Fitting a nanobody to the helices of an HPt domain

How does a binder grip a helical surface where greasy and charged side chains lie close together? This site, on an HPt domain-containing protein from Verrucomicrobiota, mixes leucines that favor nonpolar cover with acidic and basic groups that need polar partners or water. All the structures, and every gain, loss or tie described here, are computed estimates rather than measurements.

The target sequence is MTTQPPTAELADLAEGLGHENVRTLVRTFLRDFPQSLIELASGDRRTQHRQAHSLKSNTRLIGMHELSARLALLEDRLAEEKGGDLTSQEFAAIEAEFAAVAAVLQEFARE

The starting nanobody is QVQLQESGGGSVQAGGSLRLSCVASGSDSIILLVDWYRQAPGKQRELVAGISFVGRTAYGDFVKGRFTISRDNAKNTVYLQMDSLKPEDTAVYYCAAIVLKGGGGIDEYWGHGTQVTVSS

Numbering runs sequentially along each chain, without an antibody scheme. Every replacement is in the binder, and each design is built on and compared with the best so far, the incumbent.

Binder S52, in CDR2, has no lasting contact with the target. What does S52->N do?

Result: Predicted binding is improved, and this design becomes the incumbent. N52 forms a hydrogen bond with target D12, probably because the amide reaches farther than the serine hydroxyl. Elsewhere, binder I106 meets target N58, while contacts with target L25 and T28 are lost.

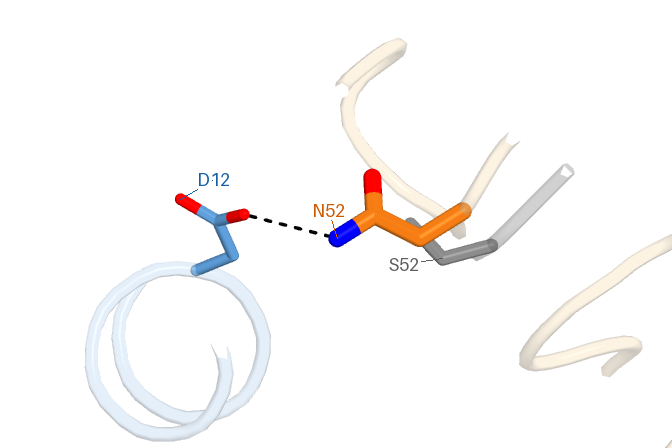
S52->N beside target D12, with the old side chain in gray, the new one in orange and target residues in blue. Here and below, any dashes link polar atoms that lie close in one sampled model; the text follows the consensus of the predictions, so the two can differ.

In CDR2, binder R56 lies against target A8 and E9 and forms a salt bridge with D12. In CDR3, binder L100 grazes target L17 and L25. How does R56->P/L100->M fare?

Result: Computed binding goes down sharply, and the incumbent stays. P56 keeps no stable contact, M100 remains marginal, and binder N52 loses its bond to target D12. Losing the charge pair is a likely cause, though the two replacements are not separated.

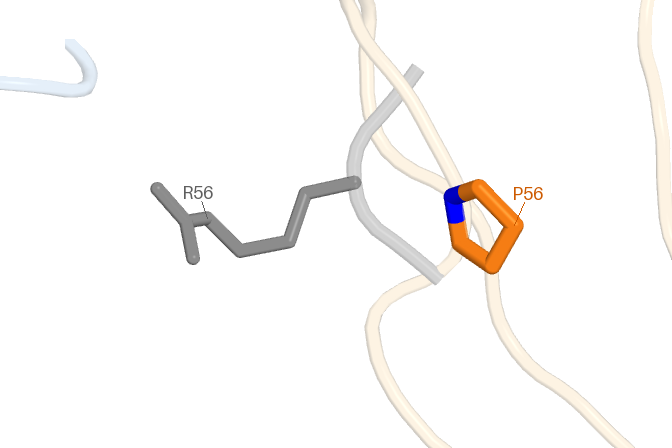
R56->P, with the old binder laid onto the new pose and no target residue near enough to draw.

Binder I106, in CDR3, rests against target N58 and L61. What follows from I106->M?

Result: This is a better predicted binder and the new incumbent. M106 keeps N58 and trades L61 for L25, and a salt bridge appears between binder R45 and target E75. The longer, flexible side chain may span this patch more easily than branched isoleucine.

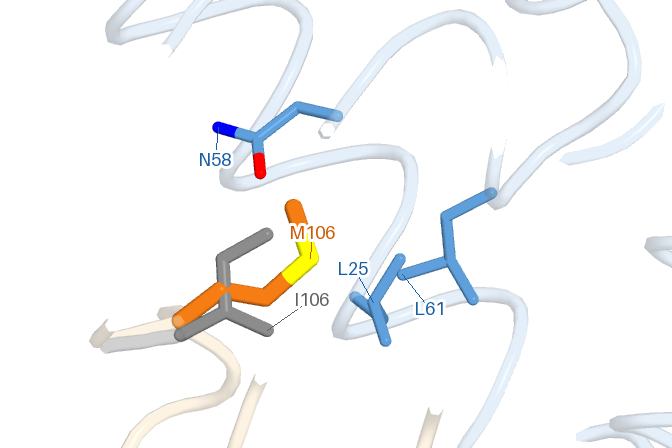
I106->M among target L25, N58 and L61.

Binder G105, in CDR3, only brushes target T28. Does G105->N matter?

Result: Predicted binding is essentially unchanged, so glycine stays. N105 skims target T28 and D32 without forming a firm contact.

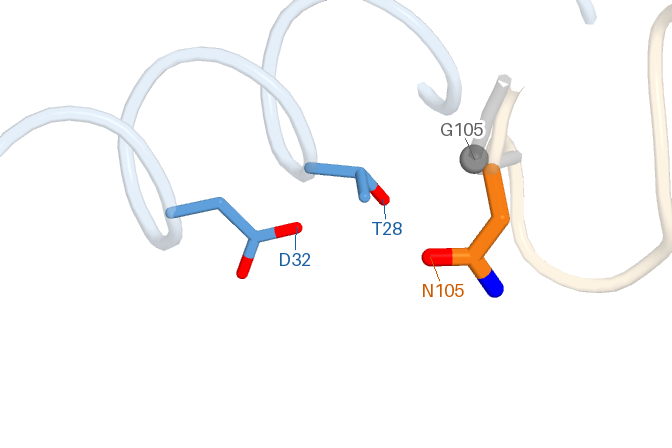
G105->N near target T28 and D32.

Binder G105 skims target T28, and binder M106 lies against target L25 and N58. What about G105->L/M106->V?

Result: The pair is predicted to weaken binding greatly and is dropped. L105 settles against T28, but V106 reaches only L25. Despite some gains elsewhere, binder Y37 loses target H53 and K56, and the R45 salt bridge disappears. The binder may be seated differently, and neither replacement can be blamed alone.

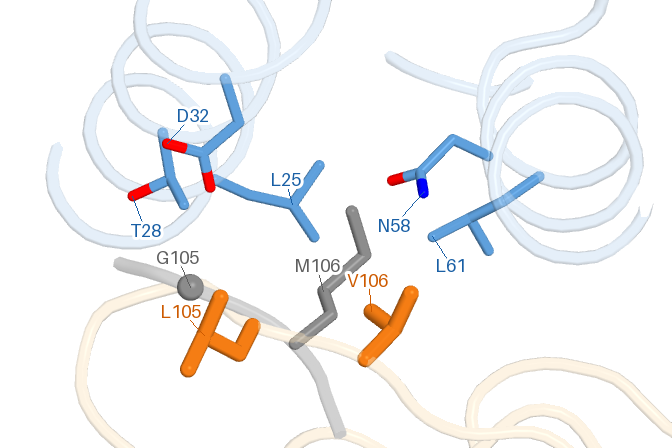
G105->L/M106->V with target L25, T28, D32, N58 and L61.

Binder G103, in CDR3, makes a backbone hydrogen bond with target T28. What is the effect of G103->E?

Result: It is predicted to be harmless, with no clear gain, and is not kept. E103 makes the same bond, which does not need a particular side chain.

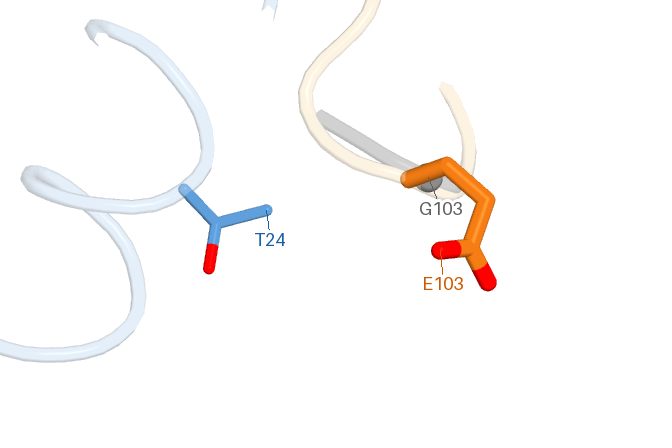
G103->E near target T24.

Binder D35, in CDR1, forms a salt bridge with target R60, and binder F53, in CDR2, covers target G16 and L17. How does D35->A/F53->Y compare?

Result: It is a far poorer predicted binder and is set aside. No reliable pose emerges, so new contacts cannot be read. Alanine removes a charge partner and tyrosine adds a hydroxyl near a nonpolar patch, and either could contribute.

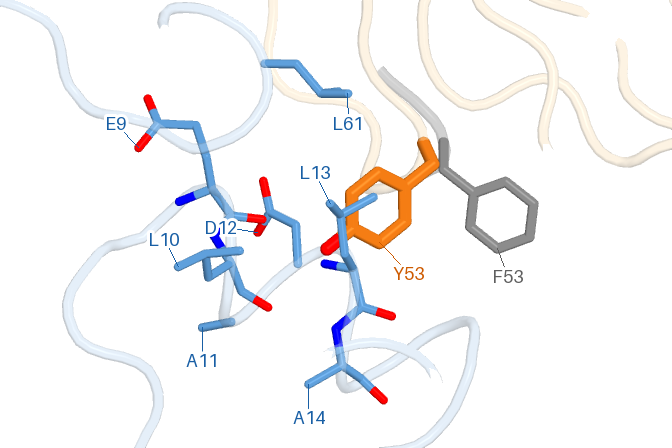
F53->Y laid onto the earlier design's pose, with target E9 to A14 and L61.

At binder G105, lightly touching target T28, what does G105->A change?

Result: Computed binding holds about level, and the incumbent remains. A105 touches T28 just as faintly, suggesting room for a methyl group but little use for one.

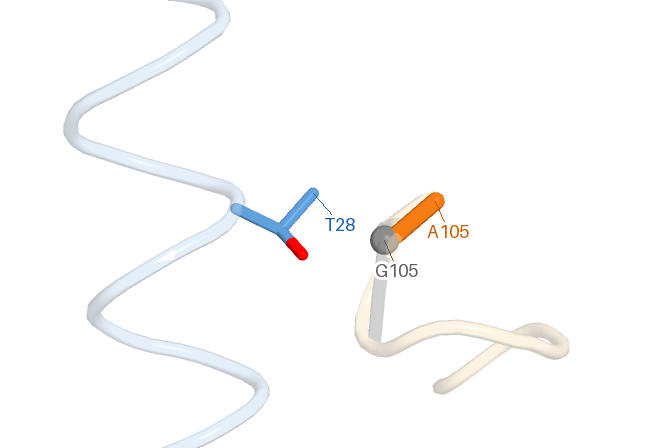
G105->A beside target T28.

Binder L32, in CDR1, leans on target L61, while binder R56 touches target E9 and pairs with D12. What comes of L32->D/R56->V?

Result: Predicted binding is greatly reduced, and both are discarded. The complex cannot be modelled with confidence. Putting a charge beside leucine and removing a salt bridge could each be costly, but their shares are unknown.

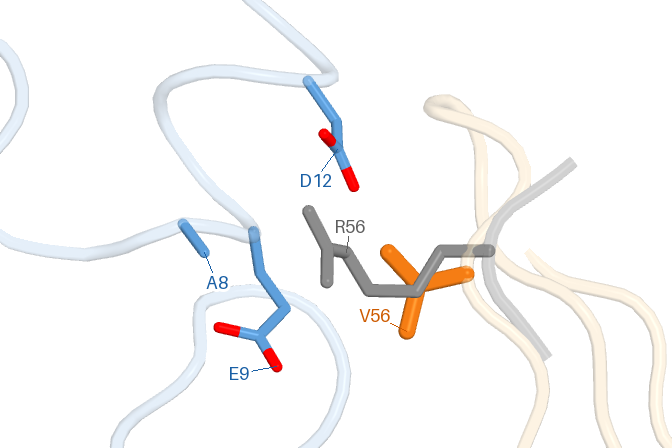
R56->V laid onto the earlier design's pose, with target A8, E9 and D12.

Binder R56 contacts target E9 and forms its salt bridge with D12. What does R56->T do on its own?

Result: The replacement is predicted to be harmful, so arginine stays. T56 finds no lasting partner, binder N52 loses its bond to target D12, and CDR3 contacts shift. Threonine presumably lacks the reach and charge that suit this acidic patch.

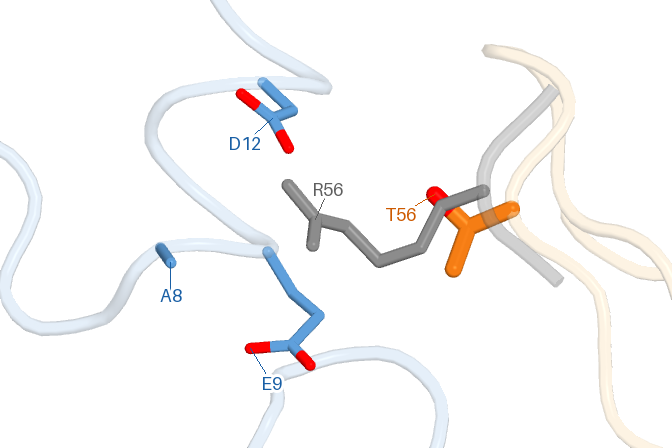
R56->T with target A8, E9 and D12.

Binder L33, in CDR1, sits against target L61. How does its isomer do, in L33->I?

Result: Computed binding goes down, and leucine is retained. I33 still meets L61, so the local contact does not explain the drop. Binder R45 loses target E75 and binder W110 loses target H53, perhaps because branching nearer the backbone shifts the fit.

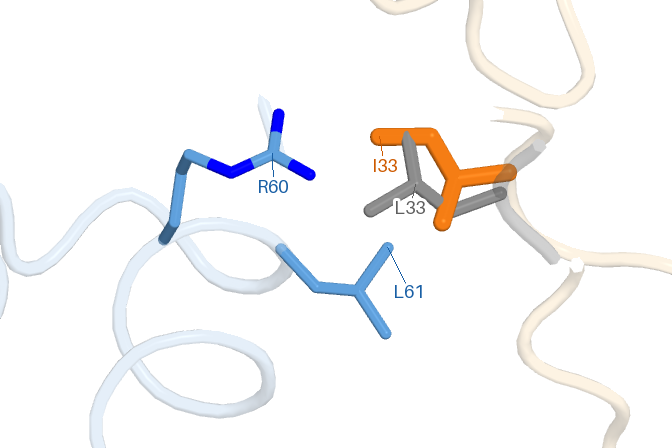
L33->I beside target R60 and L61.

Binder D35 pairs with target R60. What is the outcome of D35->Y?

Result: This is predicted to weaken binding severely and is not adopted. The model yields no trustworthy pose. A bulky, neutral ring cannot supply the salt bridge and may crowd the interface.

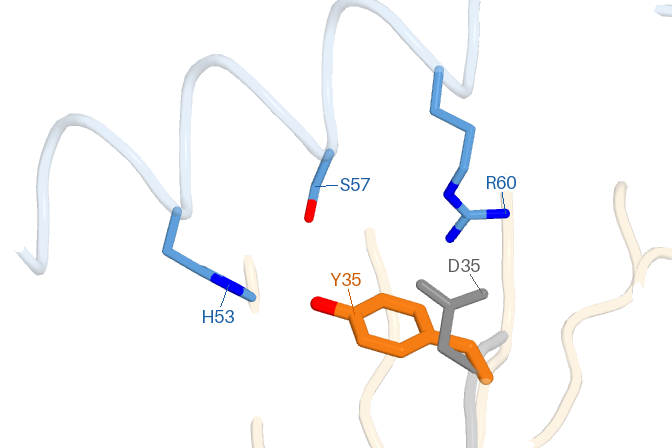
D35->Y laid onto the earlier design's pose, with target H53, S57 and R60.

In CDR2, binder F53 covers target G16 and L17, and binder V54 touches target D12. How does F53->M/V54->T fare?

Result: The pair is predicted to be helpful and becomes the incumbent. M53 keeps G16 and L17 and adds target L13. T54 hydrogen-bonds to D12 and also meets target E15, while binder L32 and L100 close onto L17. A flexible chain plausibly suits the leucines, and a hydroxyl the acid, but the credit cannot be divided.

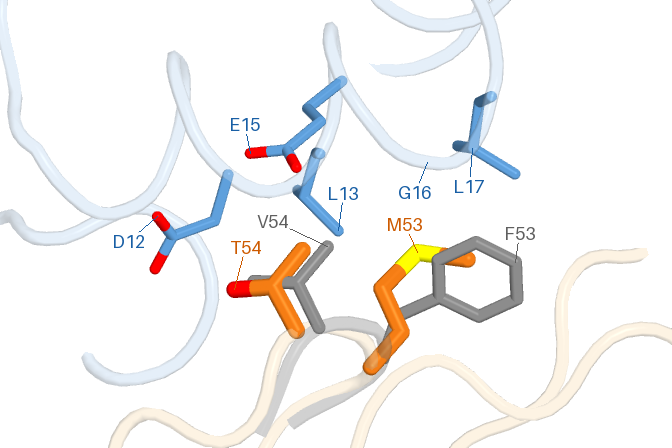
F53->M/V54->T with target D12, L13, E15, G16 and L17.

Binder R56 now lies along target A8 and E9, still paired with D12. What does R56->Y bring?

Result: Predicted binding is much reduced, and the incumbent stands. Y56 only grazes D12, and binder T54 loses target E15. Size alone apparently cannot substitute for arginine's charge and flexible reach.

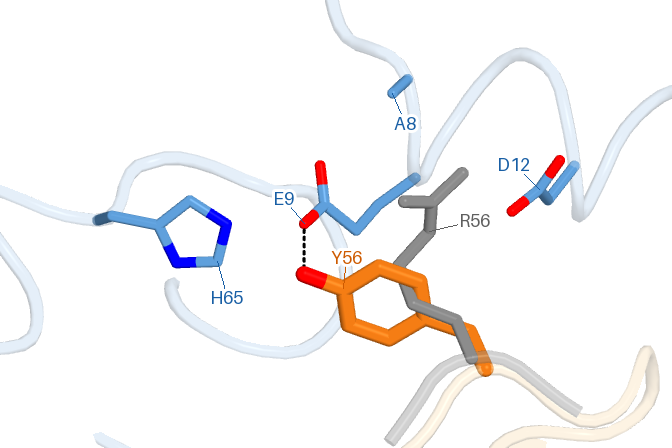
R56->Y with target A8, E9, D12 and H65.

Binder G105 still just brushes target T28. What does G105->N do in this incumbent?

Result: Computed binding hardly moves, and glycine is kept. N105 comes near target T28, R31 and D32 but engages none firmly, as might be expected at the rim of an interface.

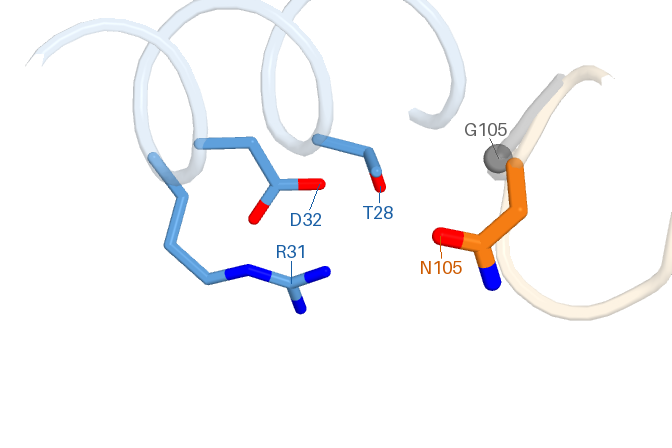
G105->N near target T28, R31 and D32.

With binder G105 grazing target T28 and binder M106 against target L25 and N58, how does G105->H/M106->I compare?

Result: It is a poorer predicted binder and is not carried forward. H105 rests on T28, but I106 holds only N58. Binder Y37 and W110 lose target H53, and binder I98 loses target S57. The drop fits the earlier preference for methionine at 106, though histidine may contribute.

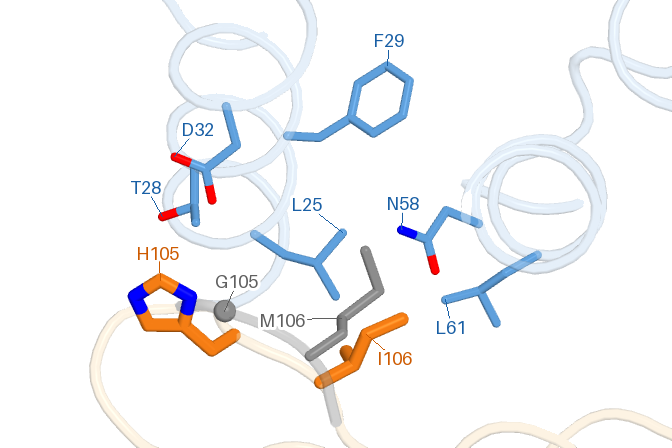
G105->H/M106->I with target L25, T28, F29, D32, N58 and L61.

Binder D35 has its salt bridge with target R60. What happens with D35->E, which keeps the charge and adds a methylene?

Result: Computed binding goes down steeply, and aspartate stays. E35 still pairs with R60, but binder Y37 loses target H53 and K56, and binder Q44 loses target A79. The longer side chain may keep its salt bridge only by displacing the neighboring framework.

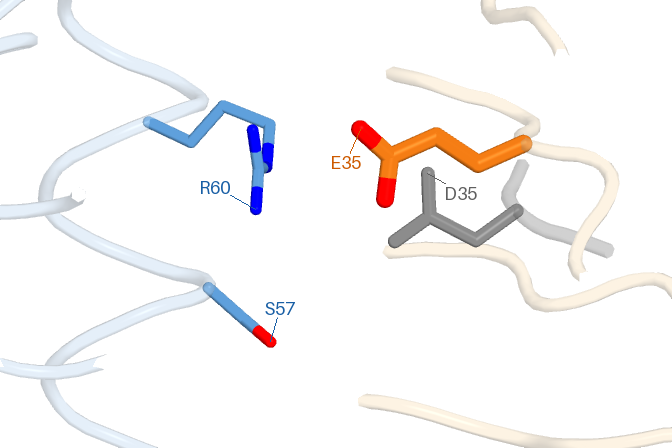
D35->E with target S57 and R60.

The best design carries S52->N/F53->M/V54->T/I106->M. It is a far better predicted binder than the start, with a confidently modelled interface.

Its sequence is QVQLQESGGGSVQAGGSLRLSCVASGSDSIILLVDWYRQAPGKQRELVAGINMTGRTAYGDFVKGRFTISRDNAKNTVYLQMDSLKPEDTAVYYCAAIVLKGGGGMDEYWGHGTQVTVSS

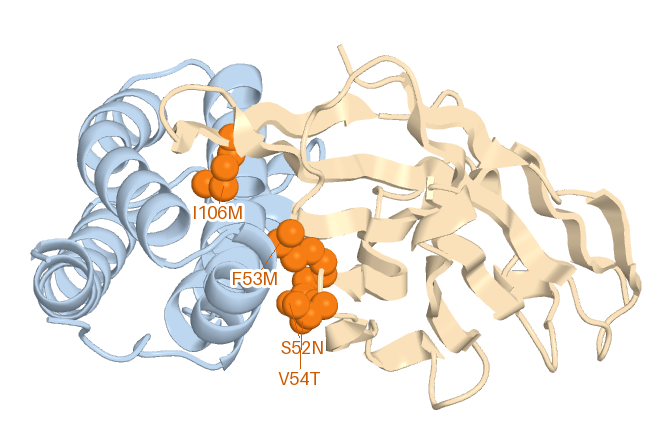
The final complex, with the target in pale blue, the binder in pale orange and side chains that differ from the start as orange spheres.

What does this target want from a binder? The predictions favor two charge pairs: short, acidic binder D35 against target R60, and long, basic binder R56 against target D12. They also favor hydrogen-bonding side chains around D12, supplied by binder N52 and T54.

For the target's leucines, the predictions favor nonpolar cover: methionine at binder 106 for L25, methionine at 53 for L13 and L17, and leucines at 32 and 33 for L61. M53 and T54 are supported only as a pair. Binder Y37, E108 and W110 gather around target H53. They are never replaced here, but several poorer predicted binders lose contacts there.

The predictions argue against removing either charge, lengthening D35, or putting beta-branched residues at binder 33 or 106. Glutamate at binder 103 and alanine or asparagine at 105 are tolerated without clear benefit, while larger residues at 105 appear only in poorer designs that also change 106.